Interviewer: The target is a pyridoxamine 5'-phosphate oxidase putative domain-containing protein from Bacillaceae.

Its sequence is: MVNKSLPKQVQAFLNGQDFDQKKELAMYFVTVDDEGFPYKAMISVGEVIALDETTLRIALWEHSKSASFTKQEKKATLFLVLPPTAYDLQLTVTYVRTEAGQVIFEGALKQVKVDEAPYATIVSSVQCRFKEEQQTVQQWSMKHKLLKK

The starting minibinder is: SEEEEDLAKVKSSVKKKIIANLKLSGYEITPKVLKVIEKAMAKNNDKLKKIARDILKYGSSGFVYAQPALEAFDIAQEVKAELDQ

Structure prediction before any mutation:
Amino acid sequence: MVNKSLPKQVQAFLNGQDFDQKKELAMYFVTVDDEGFPYKAMISVGEVIALDETTLRIALWEHSKSASFTKQEKKATLFLVLPPTAYDLQLTVTYVRTEAGQVIFEGALKQVKVDEAPYATIVSSVQCRFKEEQQTVQQWSMKHKLLKK
Amino acid sequence: SEEEEDLAKVKSSVKKKIIANLKLSGYEITPKVLKVIEKAMAKNNDKLKKIARDILKYGSSGFVYAQPALEAFDIAQEVKAELDQ
């Protein structure tokens, strides 16, 4: 069955709030390269916001290959793990604008794939620690102002 | 060269981010402010070069692209300090 609404836990995670509690979880923004292979960019809660239960905004560096492939393919998957569950958020992606060195995309949710097994439990996500944690969180607040415009 | 192209892209992106930071903080972007920005970026040129090299080396990581935003944030604080004195 096609699920066109963000799961409640995912919407709360991507709501633009509580960056300090969310900063160590890494997500994958996946598109397709020129050879047809999956092309991955690792992003954090500072680069994505859920505007509502069906619409995301994503910021990618204007000169990244991920931004270029996303413009070309107009499709991407946002993959994240909120233990014990993994989520594939399949998006139709529209270019919105380039501002402050970021390409801003809008993702319309096409499908949510939820992955959880009764015989195994996902115990962790991919995590990272930024060397400049306070500065990272502060600049994310400014980036989210641009995402919401 | 590829490194020179990446450095130019990093500098352009960092400058745009500094300007955005200052605007959101209530500063007017005057020719004087632009000169202060350029001076602060020149002072941090070695860090900008390192960011460009890191992007060339680690560009598939996505997280390496957080470096221009972090450097822009740091430089913007330096610019604000200069403008406020």

Designer: The structures and binding outcomes here are all predictions, with no experimental measurements behind them.

Interviewer: What happens with S13Y in the binder's first helix and G62Y in a loop?

Designer: The starting design has no reliable placement on the target, so I cannot say what its residues touch. Predicted binding is reduced, and the start remains the incumbent, the best design so far. The variant's placement is also uncertain, leaving the drop unexplained.

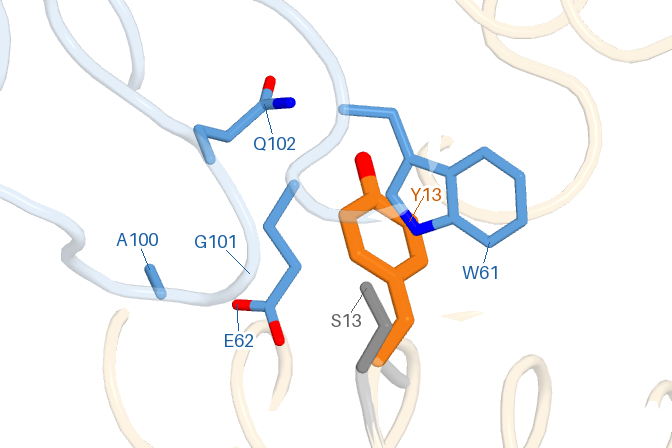
S13Y near target Trp61, Glu62 and Gln102, with the old side chain gray, the new one orange and target residues blue. Throughout, dashed lines are the polar contacts of just the one model drawn; the discussion ignores those that don't recur across predictions.

Interviewer: How about A20I in the first helix, together with G62K?

Designer: Neither Ala20 nor Gly62 has known partners. Computed binding goes down, again without a dependable pose. Both variants replace Gly62, so the loop may need glycine's flexibility, but neither isolates that change.

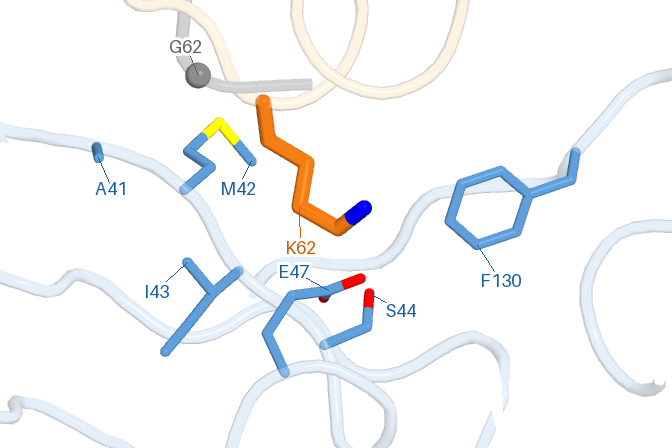
G62K beside target Met42, Ile43, Glu47 and Phe130.

Interviewer: And V10A in the first helix with F73W in the third?

Designer: What Val10 and Phe73 touch is unresolved. This variant is expected to be a weaker binder. It shrinks one hydrophobic side chain and enlarges another, and there are no trustworthy contacts to show which matters.

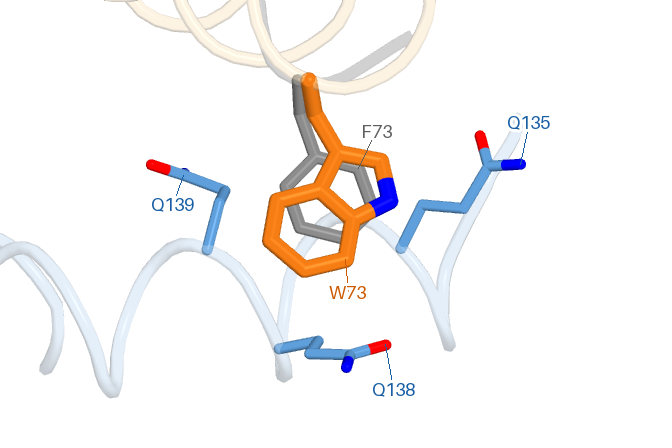
F73W with target Gln135, Gln138 and Gln139.

Interviewer: What about I55R in the second helix, paired with F73V?

Designer: Ile55 and Phe73 are both hydrophobic, with no assignable contacts. Predicted binding falls, and the pose stays uncertain. Either adding a charge at a nonpolar position or losing an aromatic ring could be responsible.

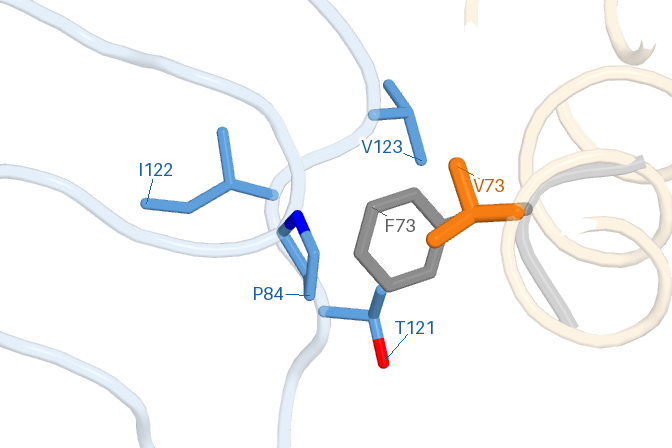
F73V near target Pro84, Ile122 and Val123, with the old binder superimposed on the new pose.

Interviewer: What does F73Y do alone?

Designer: It adds a hydroxyl to Phe73, whose surroundings are undefined. Computed binding goes down. No reliable pose explains why, though the result suggests that this position prefers the plain, nonpolar ring.

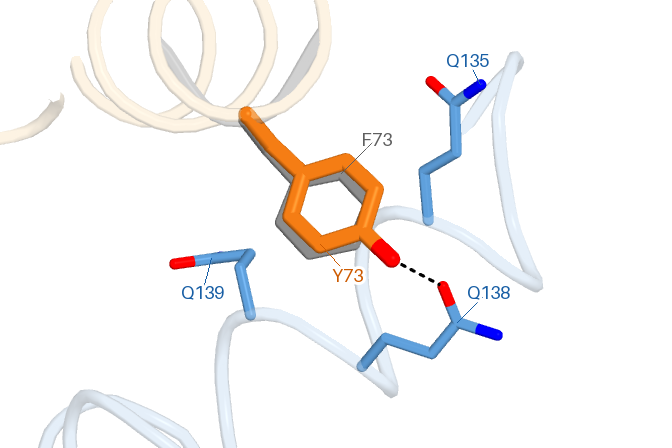
F73Y alongside target Gln135, Gln138 and Gln139.

Interviewer: How does F63V, in the third helix, fare?

Designer: I cannot place Phe63 against the target in the incumbent. With valine, predicted binding is reduced. Its contacts are equally unclear, but a short, branched side chain may fill less space than is needed here.

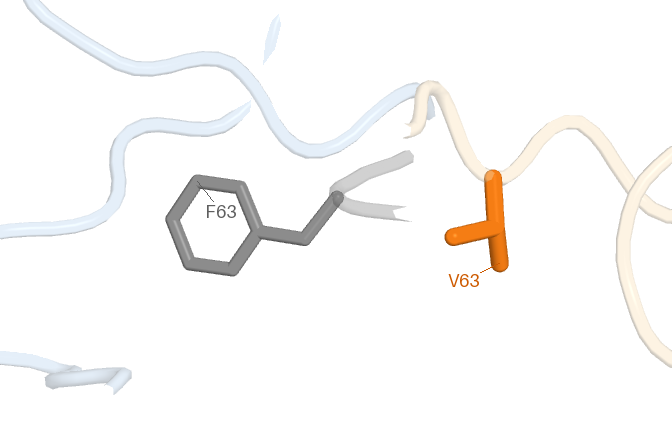
F63V, with the old binder overlaid on the new pose and no target residue near enough to draw.

Interviewer: And F63D at the same position?

Designer: This swaps the same ring, its partners unknown, for a small acid. The variant is expected to bind more weakly and has no settled pose. Taken with valine, it suggests that the binder benefits from a large hydrophobic group at position 63.

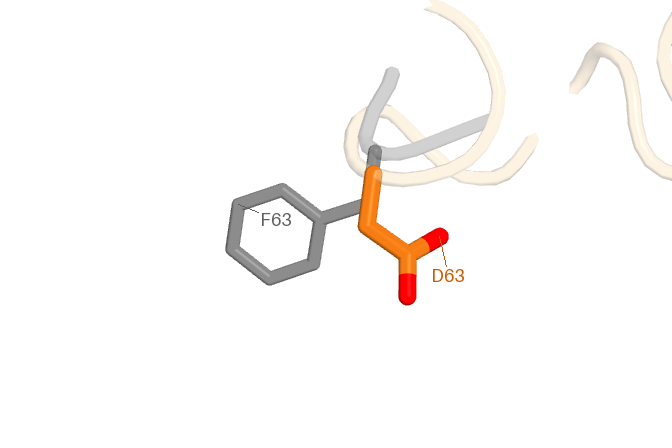
F63D, with the old binder aligned to the new pose and no target residue within drawing range.

Interviewer: What comes of L24M in the first helix?

Designer: Leu24 has no contacts I can trust. Predicted binding is improved, and this variant becomes the incumbent. The binder now has a well-defined pose, with its Met24 against target Met142 and Leu146. Methionine is longer and more flexible than leucine, so it probably fits this nonpolar helical patch more easily.

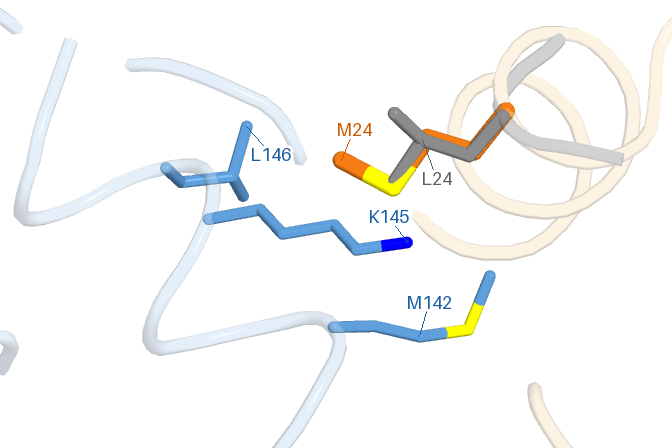
L24M near target Met142, Lys145 and Leu146.

Interviewer: With Met24 carried forward, what does S13M do?

Designer: Binder Ser13 lies against target Trp61 and hydrogen-bonds to it. Computed binding drops sharply, and the pose becomes unreliable. Methionine lacks the hydroxyl and is probably too long for this close approach.

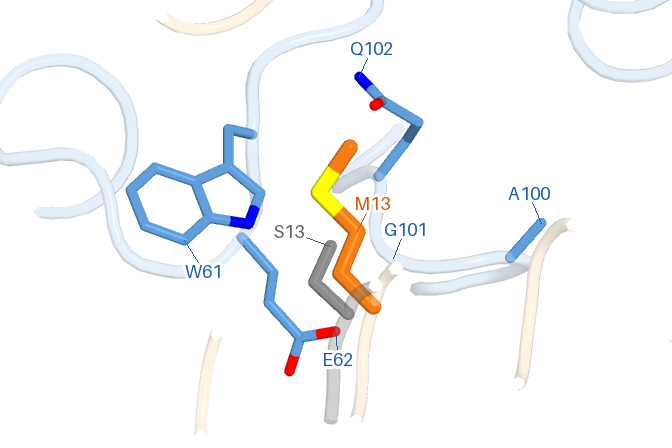
S13M among target Trp61, Glu62 and Gln102.

Interviewer: How about A20T?

Designer: Binder Ala20 only grazes Ala100 in a target loop. Predicted binding is essentially unchanged, so the incumbent stays. Threonine makes fuller contact with Ala100, but the cost of partly burying its hydroxyl may offset that.

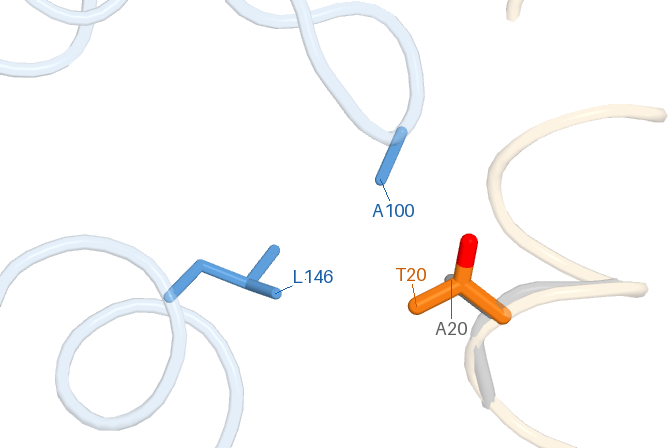
A20T with target Ala100 and Leu146.

Interviewer: What about the loop change G59Y combined with F73A?

Designer: Binder Gly59 brushes target Tyr39, while Phe73 rests on the target's Gln135, Gln138 and Gln139. The pair is expected to make a weaker binder, and no clear pose survives. Removing the ring from that glutamine surface could cost packing, or tyrosine could crowd the loop.

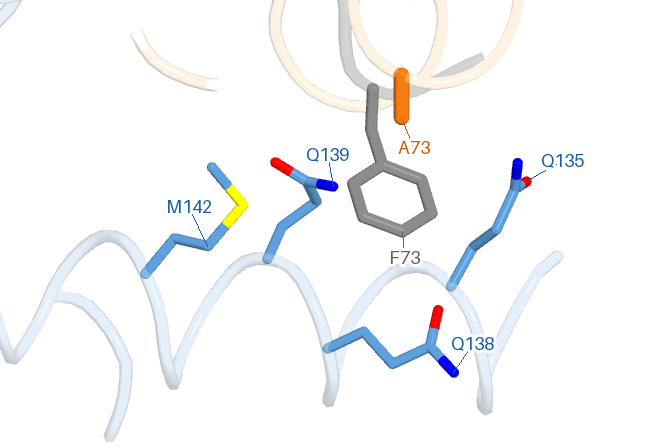
F73A beside target Gln135, Gln138, Gln139 and Met142.

Interviewer: And V10N with M24W?

Designer: Binder Val10 contacts target Trp61, and Met24 covers target Met142 and Leu146. Predicted binding is greatly reduced. The new contacts cannot be assigned. Asparagine may be too polar beside the target's ring, and tryptophan too bulky for methionine's place, but their effects cannot be separated.

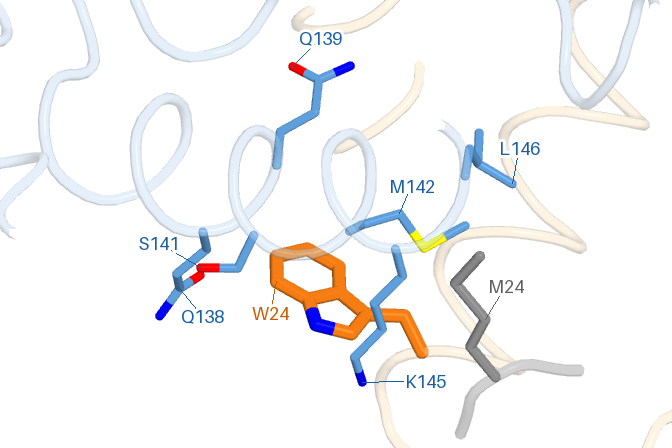
M24W near target Met142, Lys145 and Leu146.

Interviewer: What happens with N21G and M24E?

Designer: Both Asn21 and Met24 lean on target Met142, with Met24 also reaching target Leu146. Computed binding goes down, and the placement turns uncertain. Glutamate plausibly suits that nonpolar patch poorly, while glycine removes a contacting side chain and may loosen the helix.

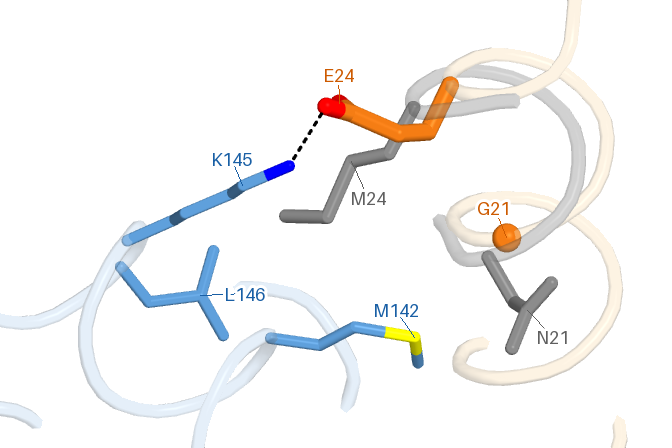
M24E and N21G with target Met142, Lys145 and Leu146.

Interviewer: How do A69L and L70T, in the third helix, compare?

Designer: Binder Ala69 just reaches target Gln139, and Leu70 sits against target Thr136. Predicted binding stays about level, and neither change is kept. Leu69 finds no lasting partner, while Thr70 only skims target Thr136 and Gln139. Elsewhere, binder Ser13 gains a hydrogen bond to target Glu62, and binder Lys16 replaces Lys17 against target Gly101. These gains and losses may cancel.

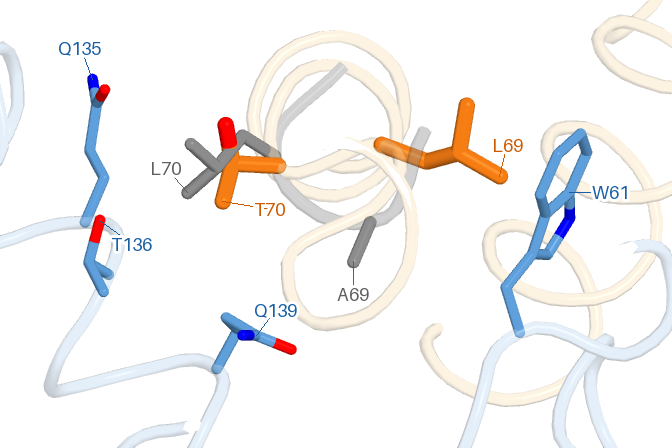
L70T and A69L near target Trp61, Thr136 and Gln139.

Interviewer: What about K9R in the first helix with F63H?

Designer: Binder Lys9 lies against target His63. The binder's own Phe63 nestles among target Ala26, Met42, Ile43 and Cys128. This variant is expected to be a weaker binder, and its pose is unresolved. A smaller, more polar ring probably suits that hydrophobic pocket less well, consistent with the valine and aspartate results, though arginine may contribute.

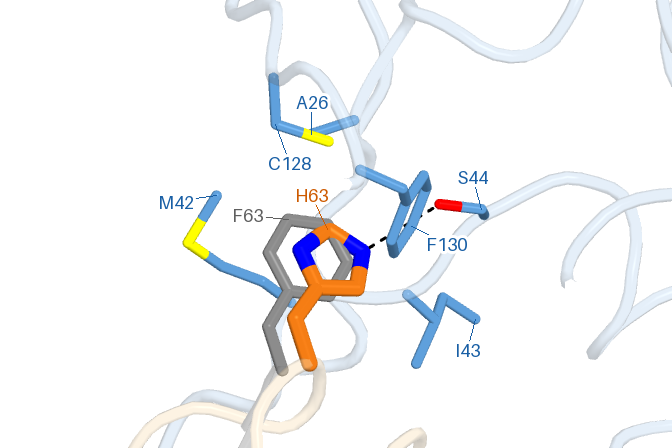
F63H among target Ala26, Met42, Ile43, Cys128 and Phe130.

Interviewer: And S13D?

Designer: This replaces the serine that touches and hydrogen-bonds to target Trp61. Computed binding falls steeply, leaving no dependable pose. Aspartate may be repelled by nearby target Glu62. Since uncharged methionine also fares badly, as does the pair containing tyrosine, the position seems to need both small size and neutrality.

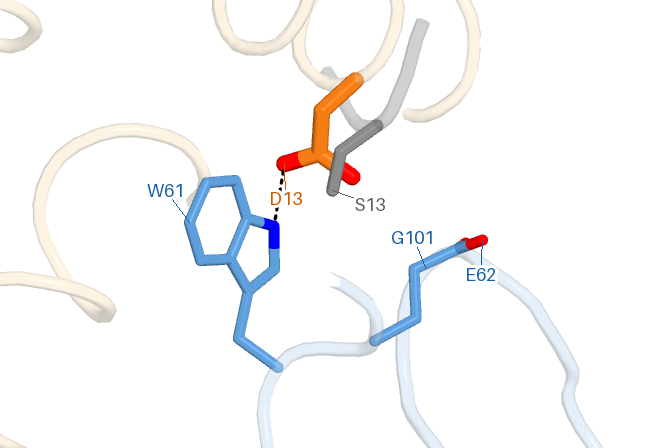
S13D beside target Trp61, Glu62 and Gly101.

Interviewer: What does K17G do in the first helix?

Designer: Binder Lys17 touches target Gly101 and hydrogen-bonds to target Gln102 and the backbone of Ala100. Predicted binding is greatly improved, making this the incumbent. Gly17 hardly meets Ala100, but its neighbours gain contacts: Lys9 with target Trp61, Lys16 with target Gly101, and Ser13 through a hydrogen bond to target Glu62. Meanwhile, binder Leu70 leaves target Thr136, and binder Asp74 loses its hydrogen bond to target Gln135. Glycine usually destabilizes helices, but removing the long lysine may let this one settle more snugly against the target.

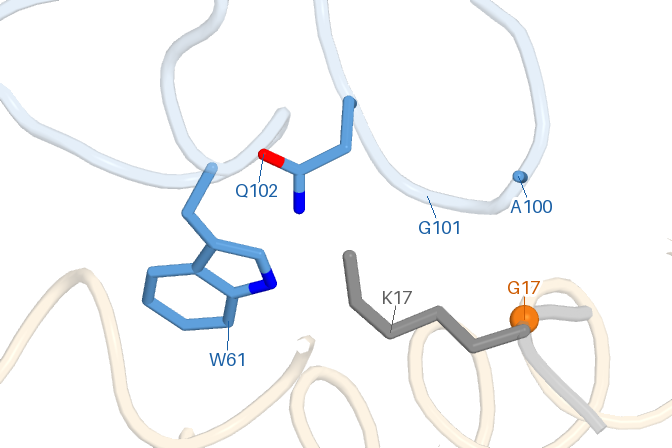
K17G near target Trp61, Ala100, Gly101 and Gln102.

Interviewer: With Gly17 and Met24 in place, what about Y65G and D74K in the third helix?

Designer: Binder Tyr65 contacts target Trp61 and Ser64, and hydrogen-bonds to target Tyr39 and the backbone of Lys65. Asp74 only brushes target Gln135. Computed binding goes up, and both changes enter the incumbent. Lys74 lies along target Glu132 and Gln135, forming a salt bridge with Glu132. Gly65 scarcely reaches Trp61, but binder Ser60 gives up target Tyr39 and takes over the tyrosine's contacts with Trp61, Ser64 and the Lys65 backbone. The gain could come from the charge pair, the room made for the loop, or both.

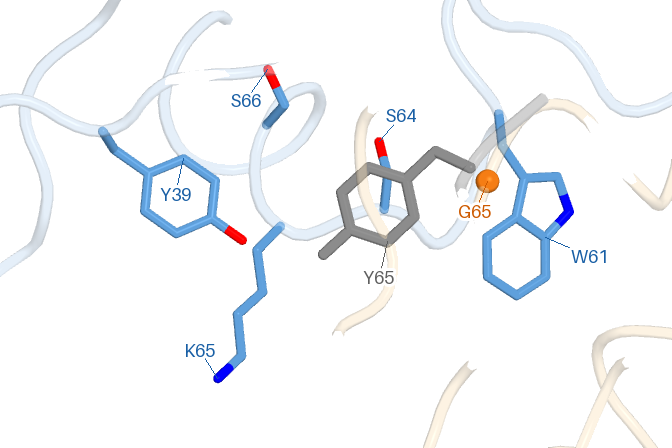
Y65G with target Tyr39, Trp61, Ser64 and Lys65.

Interviewer: Which design comes out best overall?

Designer: The one carrying K17G, L24M, Y65G and D74K. It is expected to be a much stronger binder than the start, and its interface is modelled with confidence.

Its sequence is: SEEEEDLAKVKSSVKKGIIANLKMSGYEITPKVLKVIEKAMAKNNDKLKKIARDILKYGSSGFVGAQPALEAFKIAQEVKAELDQ

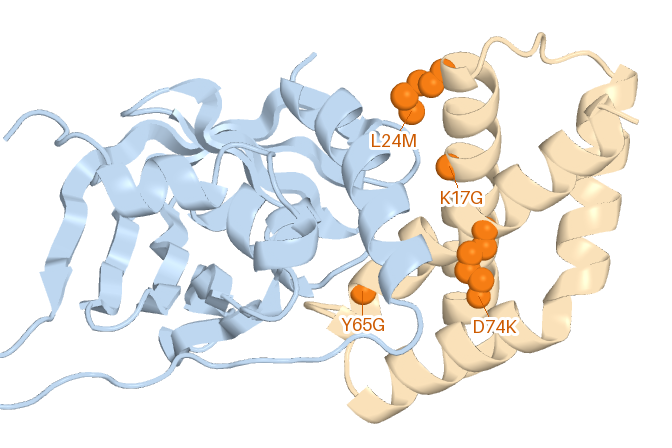
The whole final complex, with the target pale blue, the binder pale orange and side chains that differ from the start as orange spheres.

Interviewer: So what does this target want from a binder?

Designer: The predictions favor close packing around target Trp61, supplied by binder Lys9, Val10, Ser13, Ile55, Ser60 and Pro68. Position 13 does best as a small, neutral serine, hydrogen-bonding to target Trp61 and Glu62.

They also favor three hydrophobic side chains on the binder. Phe63 fills the pocket of target Ala26, Met42, Ile43, Cys128 and Phe130, and forms a backbone hydrogen bond with Met42. Flexible Met24 covers target Met142 and Leu146, and Phe73 rests on target Gln138 and Gln139.

Around these, binder Lys16 and Lys74 pair with target Glu62 and Glu132, respectively, while binder Ser61 hydrogen-bonds to target Tyr39 and the backbone of Lys65 and Ser66. Glycine is favored at binder position 17 and, together with Lys74, at 65, even though the larger residues there make hydrogen bonds.

On the binder, the predictions argue against bulk or negative charge at 13, smaller or polar residues at 63, and tyrosine at 73. Tryptophan or glutamate at 24 and replacements for Gly62 also look unfavorable, though that evidence comes only from paired changes.